The target was an antibiotic biosynthesis monooxygenase from Paracoccaceae, or possibly a single domain of that protein. The site was a mostly helical surface, bordered by strands and a short stretch of loop, and the binder was a nanobody of 117 residues.

The target's sequence: MPYVISHFFPAGTAAQYEAAMRAMNGALGRIPEGQIAHVAGPVPGGFQVIAIQESKDSWDRFMTEVFAPLMGRGIKGGFTAPPTELAFEATHFYR

The starting nanobody: QVQLQESGGGLVQAGGSLRLSCAASGSTTSINSMGWYRQAPGKQRELVAVIVKKYTKYADSVKGRFTISRDNAKNTVYLQMDSLRPEDTAVYYCNALQLGPVWRLYWGQGTQVTVSS

Co-folded model of the target and the binder:
């Protein structure tokens, strides 16, 4: 089952998003292993990021291999406030 | 609020072993990752090991010598450190990432590990 993660970053900016993506993925536009799709953009009050993973398990692996190590050091120029999160298993997925 | 308490640090001879523990207390629901970082004098804090569910990641410098494990019922993470070297000397910090409507990252106060030659 695809697993969807939606993060809202209060006061977040496109520049902060780009810094975070370069730190996590090595470059803008690169889709990490285990991710189906990734969309992001400004919204009222901040910045929204939505990732669709192949599974919840692929998200747990990304958290372990990529995200958690970077959180211990922080990401220079990245988001400065923690996100709010909505996450769920997708029962319907169309291309 | 989550509080993290490390234990198990100390002085050990090169080649020896230590086991670090870090217990999380307080409002511990939804702790997702737990891990160990270390900081030697004059250096930046670096990853040692992290665990999320069944997945683990280690720094290359400790892979094969250190083992991270977690007891979810006790909200405790362990670091078994074998074949210790003088370059492993550092303050070891536990951390935890708590998920929820807003993500929160917590750090312990640190425990000193000193490896003598």
């Amino acid at each position: 089952m695809p697993y969807v993660i939606s993060h809202f970053f209060p006061a977040g900016t496109a520049a902060q998003y780009e810094a975070a993506m370069r730190a996590m993925n090595g470059a803008l536009g690169r889709i990490p292993e285990g991710q189906i799709a990734h969309v992001a953009g400004p919204v009222p009050g901040g910045f929204q990021v939505i990732a669709i993973q192949e599974s919840k398990d692929s998200w747990d692996r990304f958290m372990t291999e990529v995200f958690a190590p970077l959180m211990g050091r922080g990401i220079k120029g990245g988001f400065t406030a923690p996100p709010t999160e909505l996450a769920f298993e997708a029962t319907h997925f169309y291309r | 609020q989550v509080q993290l308490q490390e234990s198990g640090g100390g002085l050990v001879q090169a080649g020896g072993s230590l086991r670090l523990s870090c217990a999380a207390s307080g409002s511990t629901t939804s702790i997702n990752s737990m891990g160990w970082y270390r900081q030697a004098p004059g250096k930046q804090r670096e990853l040692v090991a992290v665990i999320v569910k069944k997945y683990t990641k280690y720094a290359d410098s400790v892979k094969g010598r250190f083992t991270i494990s977690r007891d979810n019922a006790k909200n405790t993470v362990y670091l078994q450190m074998d074949s210790l070297r003088p370059e492993d000397t550092a303050v070891y910090y536990c951390n935890a990432l708590q998920l929820g409507p807003v993500w929160r990252l917590y750090w312990g106060q640190g425990t000193q590990v000193t490896v003598s030659s």

Residues are numbered sequentially along each chain, not by an antibody convention. Every structure and outcome here was computed, and none was measured in a laboratory.

At the start, the nanobody's CDR2 lay against the target's helical stretch from Lys56 to Pro69, and framework residues covered Ala68 to Arg73. CDR3 ran alongside the target's Pro82 to Glu85. Each step applied one or two replacements to the running best, which at first was this starting design.

The first step combined Y55V and V102G. The binder's Tyr55, in CDR2, hydrogen-bonded to the target's Asp57 and rested against Asp60, Arg61 and Thr64, while Val102, in CDR3, touched the target's Pro82. The variant was predicted to be a severely compromised binder, and it could not be placed on the target with any confidence. Both replacements removed side-chain bulk, which probably cost packing, but their effects could not be separated.

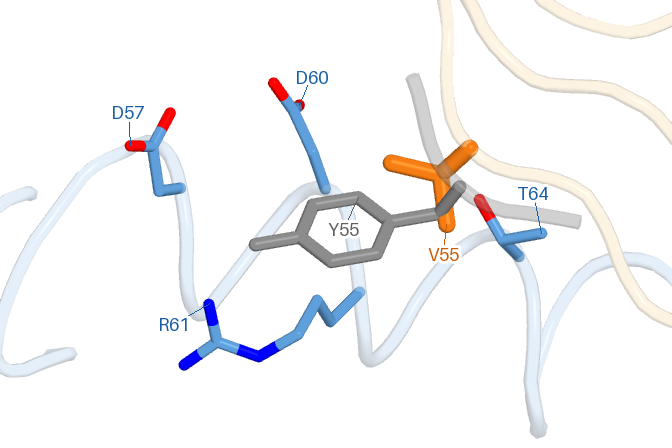
Y55V beside the target's Asp57, Asp60, Arg61 and Thr64, with the old side chain in gray, the new one in orange and target residues in blue. Throughout, dashed lines are the polar contacts of just the one model drawn; the discussion ignores those that don't recur across predictions.

Next came Y55F, which removed only the hydroxyl from that same tyrosine next to the target's Asp57. It was expected to leave affinity essentially intact. Phe55 lost the hydrogen bond but kept the packing along the helix, suggesting that the ring mattered more than the hydroxyl. With no clear gain, the tyrosine stayed.

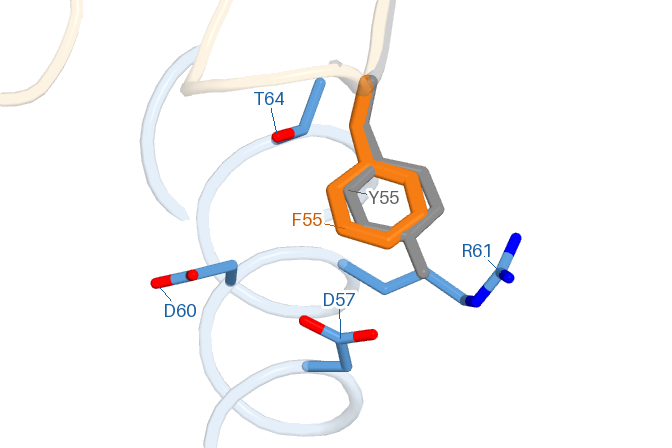
Y55F with the target's Asp57, Asp60, Arg61 and Thr64.

N32D changed a CDR1 asparagine that only grazed the target's Met63. In this variant the binder's modelled hold on the target was stronger. The new Asp32 sat near the target's Asp60, where like charges would ordinarily repel, so the contacts did not explain the gain. The variant became the running best.

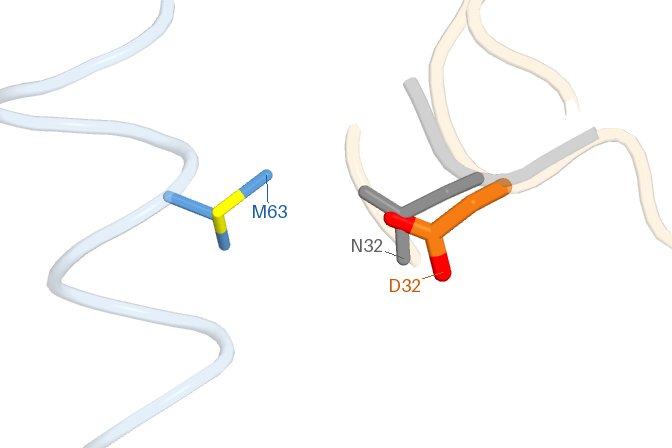
N32D near the target's Met63.

V52T, in CDR2, replaced a valine packed against the target's Thr64. Placed in the running best, it shifted predicted binding unfavorably. Thr52 kept that packing and added a hydrogen bond to Thr64, but the framework's Tyr37 and Arg45 lost their contacts with the target's Met71 and Gly72. Perhaps the new bond did not repay the cost of taking a hydroxyl out of water. Valine was retained.

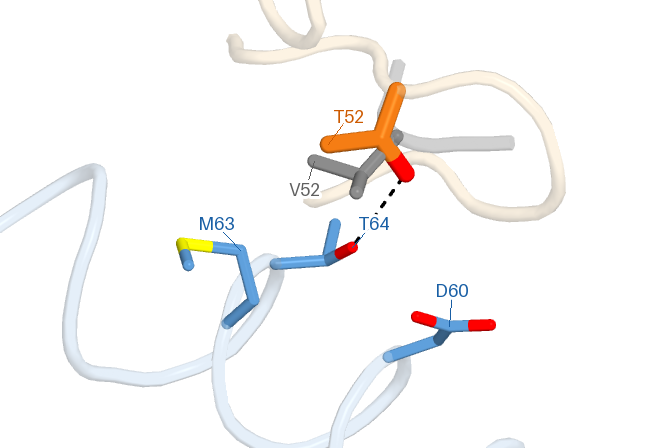
V52T among the target's Asp60, Met63 and Thr64.

Y55H returned to the tyrosine that bonded to the target's Asp57 and lay along its helix. The variant behaved, in the prediction, as a poorer binder. His55 still hydrogen-bonded to Asp57 but no longer packed against it, and the framework contacts with Met71 and Gly72 again slipped. With these neighbors, the smaller ring may have seated less well, and it was not adopted at this step.

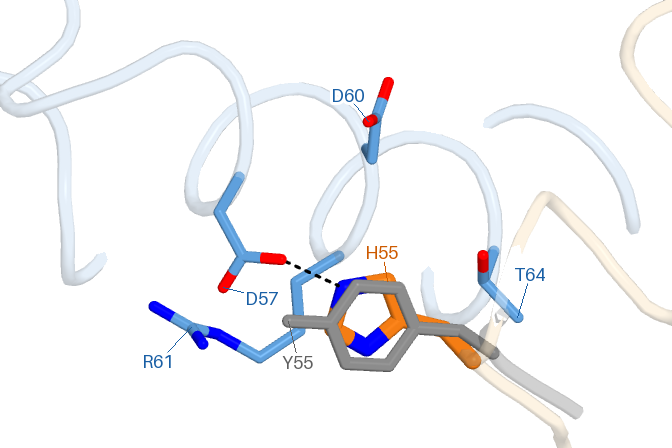
Y55H facing the target's Asp57, Asp60, Arg61 and Thr64.

The following step paired L97M and L105M in CDR3. Leu97 lightly brushed the target's Met63 and Phe67, and Leu105 leaned on its Met71. The pair was expected to lower affinity. Met97 reached Phe67 and Met105 stayed on Met71, while the binder's Trp107 came away from Gly72. Flexible methionines may have been costlier to fix in place than leucines, though neither was tested alone. Both leucines stayed.

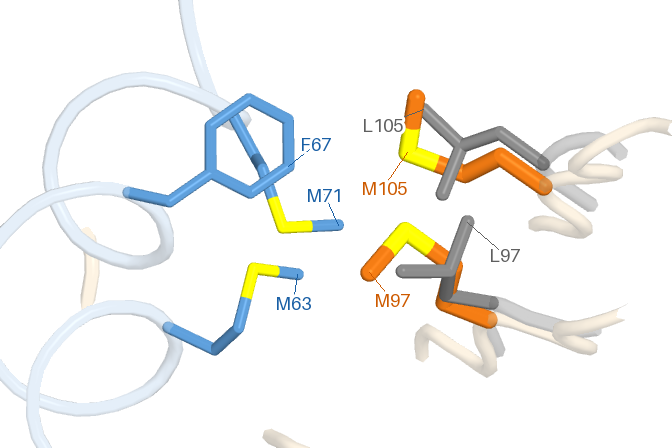
L97M and L105M with the target's Met63, Phe67 and Met71.

T56S took a methyl group from a CDR2 threonine at the fringe of the target's Thr64 and Glu65. The computed hold on the target was much weaker. Ser56 had the same marginal contacts, but elsewhere the binder's Tyr37 and Val50 shifted toward the target's Pro69, and Arg45 left Gly72. The branched threonine may have supported the shape of CDR2, and it was kept.

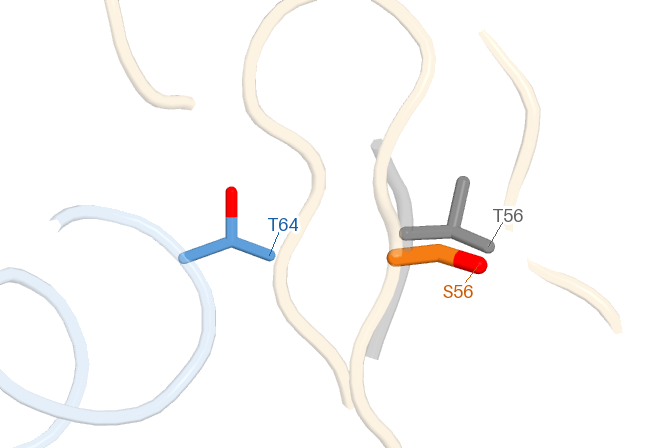
T56S beside the target's Thr64.

Then came K53N with N95F. Lys53, in CDR2, sat near the like-charged Lys56 of the target, and Asn95, in CDR3, made only glancing contact with Met71. Together they shifted predicted binding sharply for the worse. Asn53 hydrogen-bonded to the target's Asp60, Phe95 found no stable partner, and the binder's Tyr37 and Trp107 both lost Met71. Losing a positive charge near an acidic patch could have been responsible, as could crowding by the new ring. Neither was carried forward.

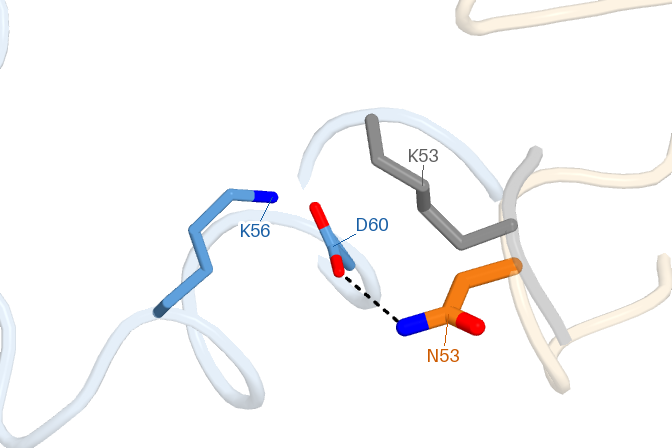
K53N with the target's Lys56 and Asp60.

L105F put an aromatic ring in place of the CDR3 leucine resting on the target's Met71. The variant was modelled as a binder roughly equivalent to the running best. Phe105 touched Phe67 as well as Met71, while the binder's Trp107 lost Gly72, so gain and loss may have cancelled. Leucine remained.

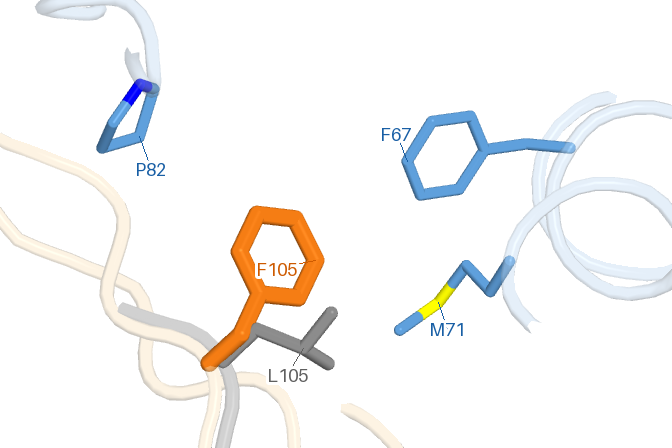
L105F near the target's Phe67, Met71 and Pro82.

K57R was tried with G100R. The binder's Lys57, in CDR2, lay across the target's Thr64, Glu65 and Pro69 and formed a salt bridge with Glu65, whereas Gly100, in CDR3, scarcely reached Glu85. These replacements were expected to reduce affinity. Arg57 preserved the packing without the salt bridge, and Arg100 made no lasting contact. The missing ion pair was a plausible cause, but so was the loss of glycine's backbone freedom. The pair was dropped.

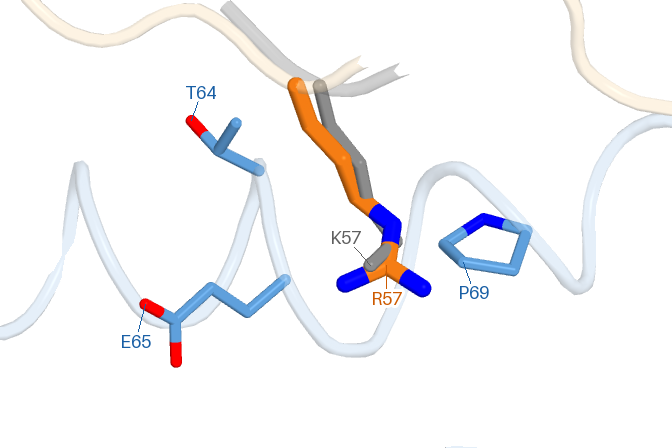
K57R against the target's Thr64, Glu65 and Pro69.

L99I and W103F both fell in CDR3. Leu99 just skimmed the target's Glu85. Trp103 nestled among its His7, Trp59, Met63, Phe67, Pro83 and Glu85, with a hydrogen bond to Glu85 and a backbone bond to Pro83. In the double variant, the predicted hold was weaker. Ile99 stayed peripheral, and Phe103 kept the backbone bond but lost Trp59, Met63 and the bond to Glu85. A smaller ring without the indole NH probably suited this pocket less well, although the isoleucine could also have contributed. The running best stood.

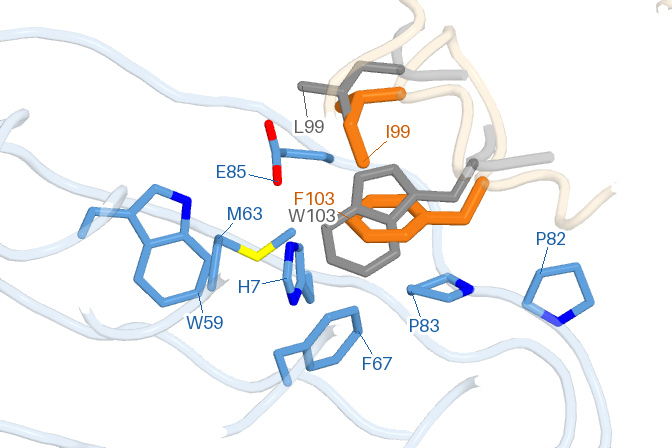
W103F and L99I with the target's His7, Trp59, Met63, Phe67, Pro83 and Glu85.

The next step, also in CDR3, joined L99T and V102T. Leu99 was still at the margin of the target's Glu85, and Val102 lay against Pro82 and Thr84. The combination shifted computed binding favorably. Thr99 remained marginal and Thr102 packed against Thr84. Elsewhere, the binder's Val52 gained Met63, and its Asp32 was no longer close to the target's Asp60. Small polar side chains may have suited this edge of the site, though neither could be credited alone. Both entered the running best.

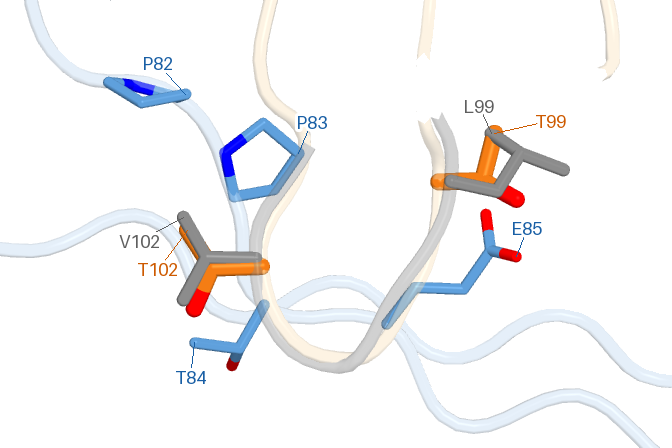
V102T and L99T along the target's Pro82, Pro83, Thr84 and Glu85.

K53R was then combined with Y55H in CDR2. Lys53 now touched the target's Asp60 while staying near Lys56, and Tyr55 still bonded to Asp57 and lay along the helix. The variant was predicted to be an improved binder. Arg53 formed a salt bridge with Asp60 and packed against Lys56 despite their shared charge. His55 kept the tyrosine's packing and hydrogen-bonded to Asp57, including its backbone. Since histidine alone had fared worse earlier, the arginine may have driven the gain or helped the histidine settle. But arginine was not tried alone, and CDR3 had changed in the meantime. Both replacements were carried forward.

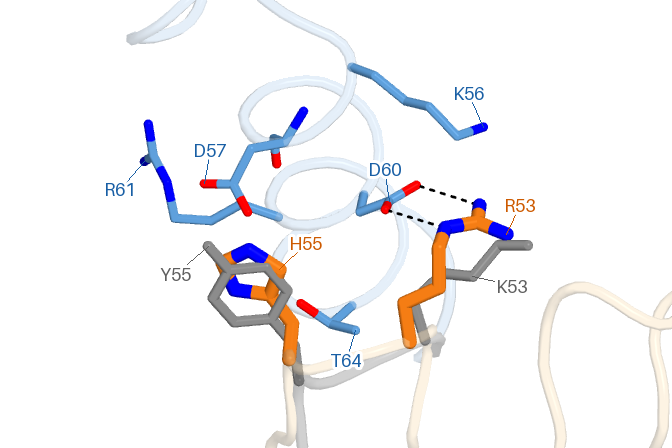
Y55H and K53R with the target's Lys56, Asp57, Asp60, Arg61 and Thr64.

T29D and S30G altered CDR1 residues that had no consistent contact with the target. They were expected to leave affinity about the same. Asp29 and Gly30 made no such contact either, which probably explained the indifference, and they were not kept.

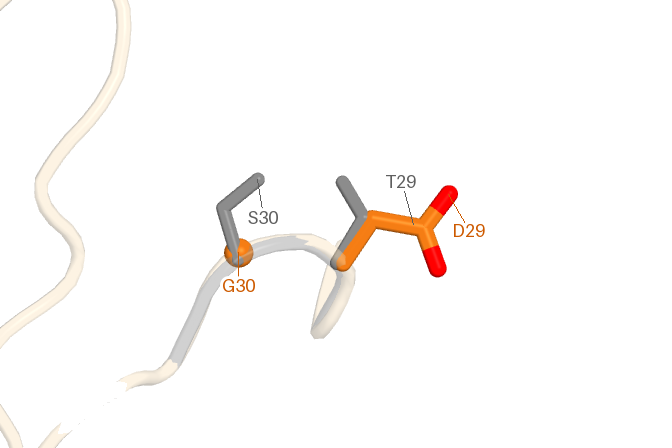
T29D and S30G, with no target residue close enough to be drawn.

S33T came with L97Q. Ser33, in CDR1, grazed the target's Met71, and Leu97, in CDR3, bordered Met63 and Phe67. The modelled hold on the target was far weaker. Thr33 had no dependable contact, Gln97 only brushed Met63, Phe67 and Met71, and the binder's Thr102 and Trp103 lost Pro82 and His7 respectively. A polar amide beside that hydrophobic patch, or extra bulk at position 33, may have unsettled CDR3. Both were discarded.

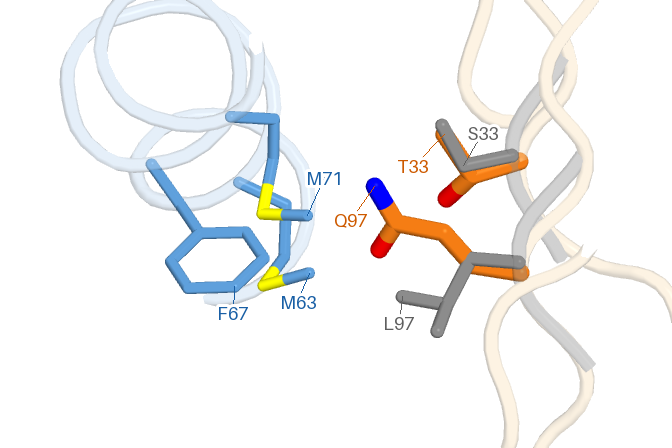
L97Q and S33T by the target's Met63, Phe67 and Met71.

R53Y and L97I replaced the arginine paired with the target's Asp60 and the leucine bordering Met63 and Phe67. In the running best, they shifted predicted binding very unfavorably. Tyr53 hardly reached Asp60, and Ile97 packed on Met71 instead of its predecessor's neighbors. The lost salt bridge was a likely contributor, but every variant that changed Leu97 had also fared worse, so the blame could not be assigned. Neither was kept.

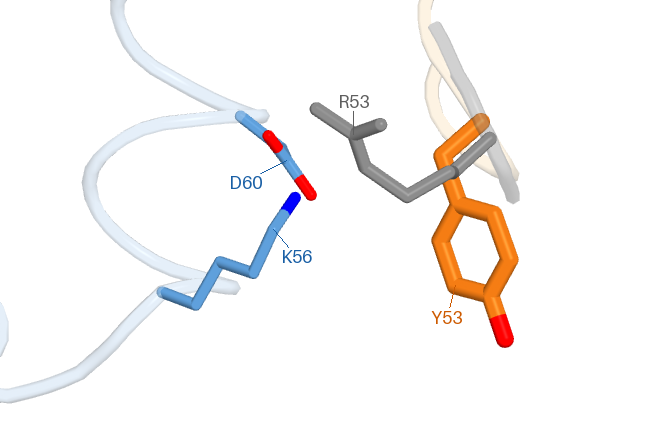
R53Y next to the target's Lys56 and Asp60.

R53K was paired with N95I, changing that same Asp60-bound arginine and the asparagine at the edge of the target's Met71. The variant was computed to be a compromised binder. Lys53 touched Asp60 without a salt bridge, Ile95 had no stable contact, and the binder's Tyr37 lost Met71. Positive charge alone may not have matched arginine's reach, or a hydrophobic residue may have fitted poorly at position 95, as was possible with phenylalanine earlier. The running best was unchanged.

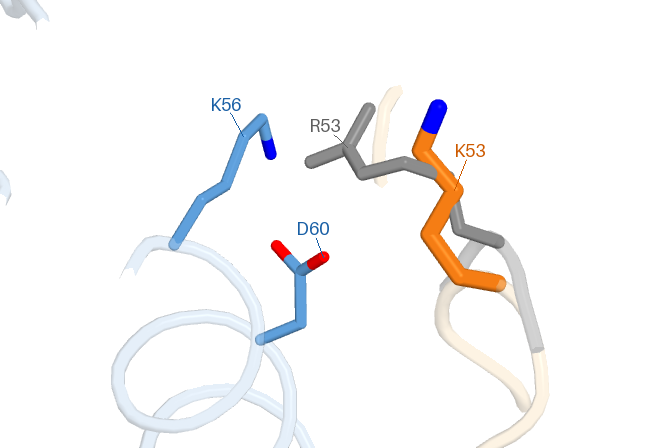
R53K near the target's Lys56 and Asp60.

T29D was also tried alone, on the CDR1 threonine that did not engage the target. It was expected to leave affinity much as it was. Asp29 likewise stayed out of the interface, probably too far away for its charge to matter, and it was not retained.

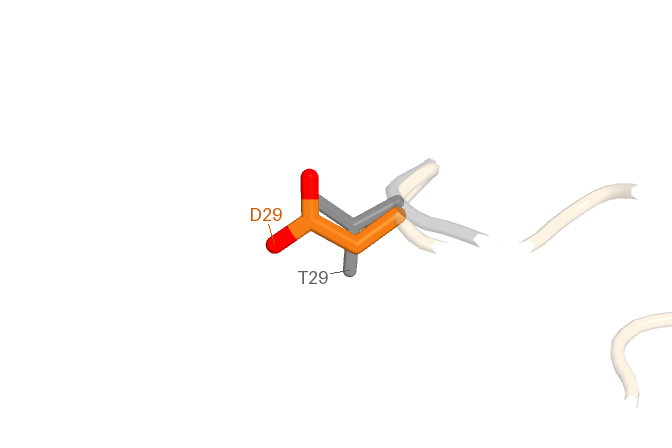
T29D, with no target residue near enough to be shown.

The overall best design therefore carried N32D, K53R, Y55H, L99T and V102T. It was predicted to bind far better than the starting nanobody, with a confidently modelled interface.

Its sequence: QVQLQESGGGLVQAGGSLRLSCAASGSTTSIDSMGWYRQAPGKQRELVAVIVRKHTKYADSVKGRFTISRDNAKNTVYLQMDSLRPEDTAVYYCNALQTGPTWRLYWGQGTQVTVSS

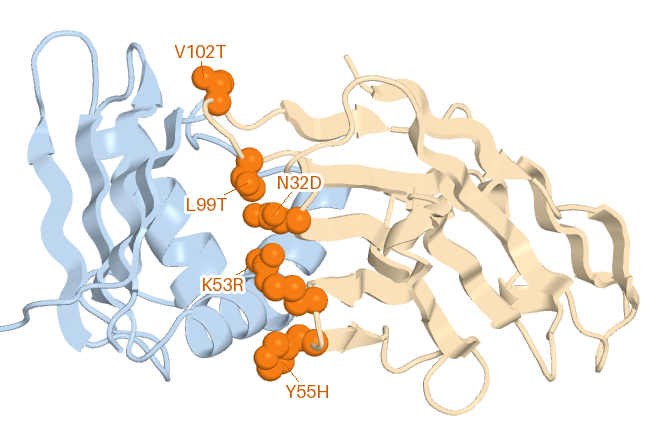
The whole final complex, with the target in pale blue, the binder in pale orange and the side chains that differ from the start as orange spheres.

So what did this target want from a binder? Along its helix, the predictions favored charge partners from CDR2: Arg53 for the target's Asp60, Lys54 for its Asp57 and Lys57 for its Glu65. Binder position 55 did best with a ring lying over the helix, either tyrosine or phenylalanine, or histidine in the company of Arg53. Nonpolar Val52 and branched Thr56 were each preferred to a close relative.

In CDR3, the predictions favored Trp103 in the pocket by the target's His7, Met63 and Phe67, with backbone bonds from the binder's Pro101 and Trp103 to Glu85 and Pro83. They favored threonines together at 99 and 102, and leucine or phenylalanine at 105 against Met71. The framework's Tyr37, Gln44, Arg45 and Leu47 covered the target's Ala68 to Arg73, and several weaker variants loosened that contact. In CDR1, Asp32 helped for no evident reason, while positions 29 and 30 seemed indifferent.

The changes to avoid, on evidence from paired replacements only, were shrinking Trp103, trimming positions 55 and 102 together, removing the charge at 53, replacing Leu97 and putting a large hydrophobic residue at 95. And a new hydrogen bond or extra contact was not, by itself, enough to improve predicted binding.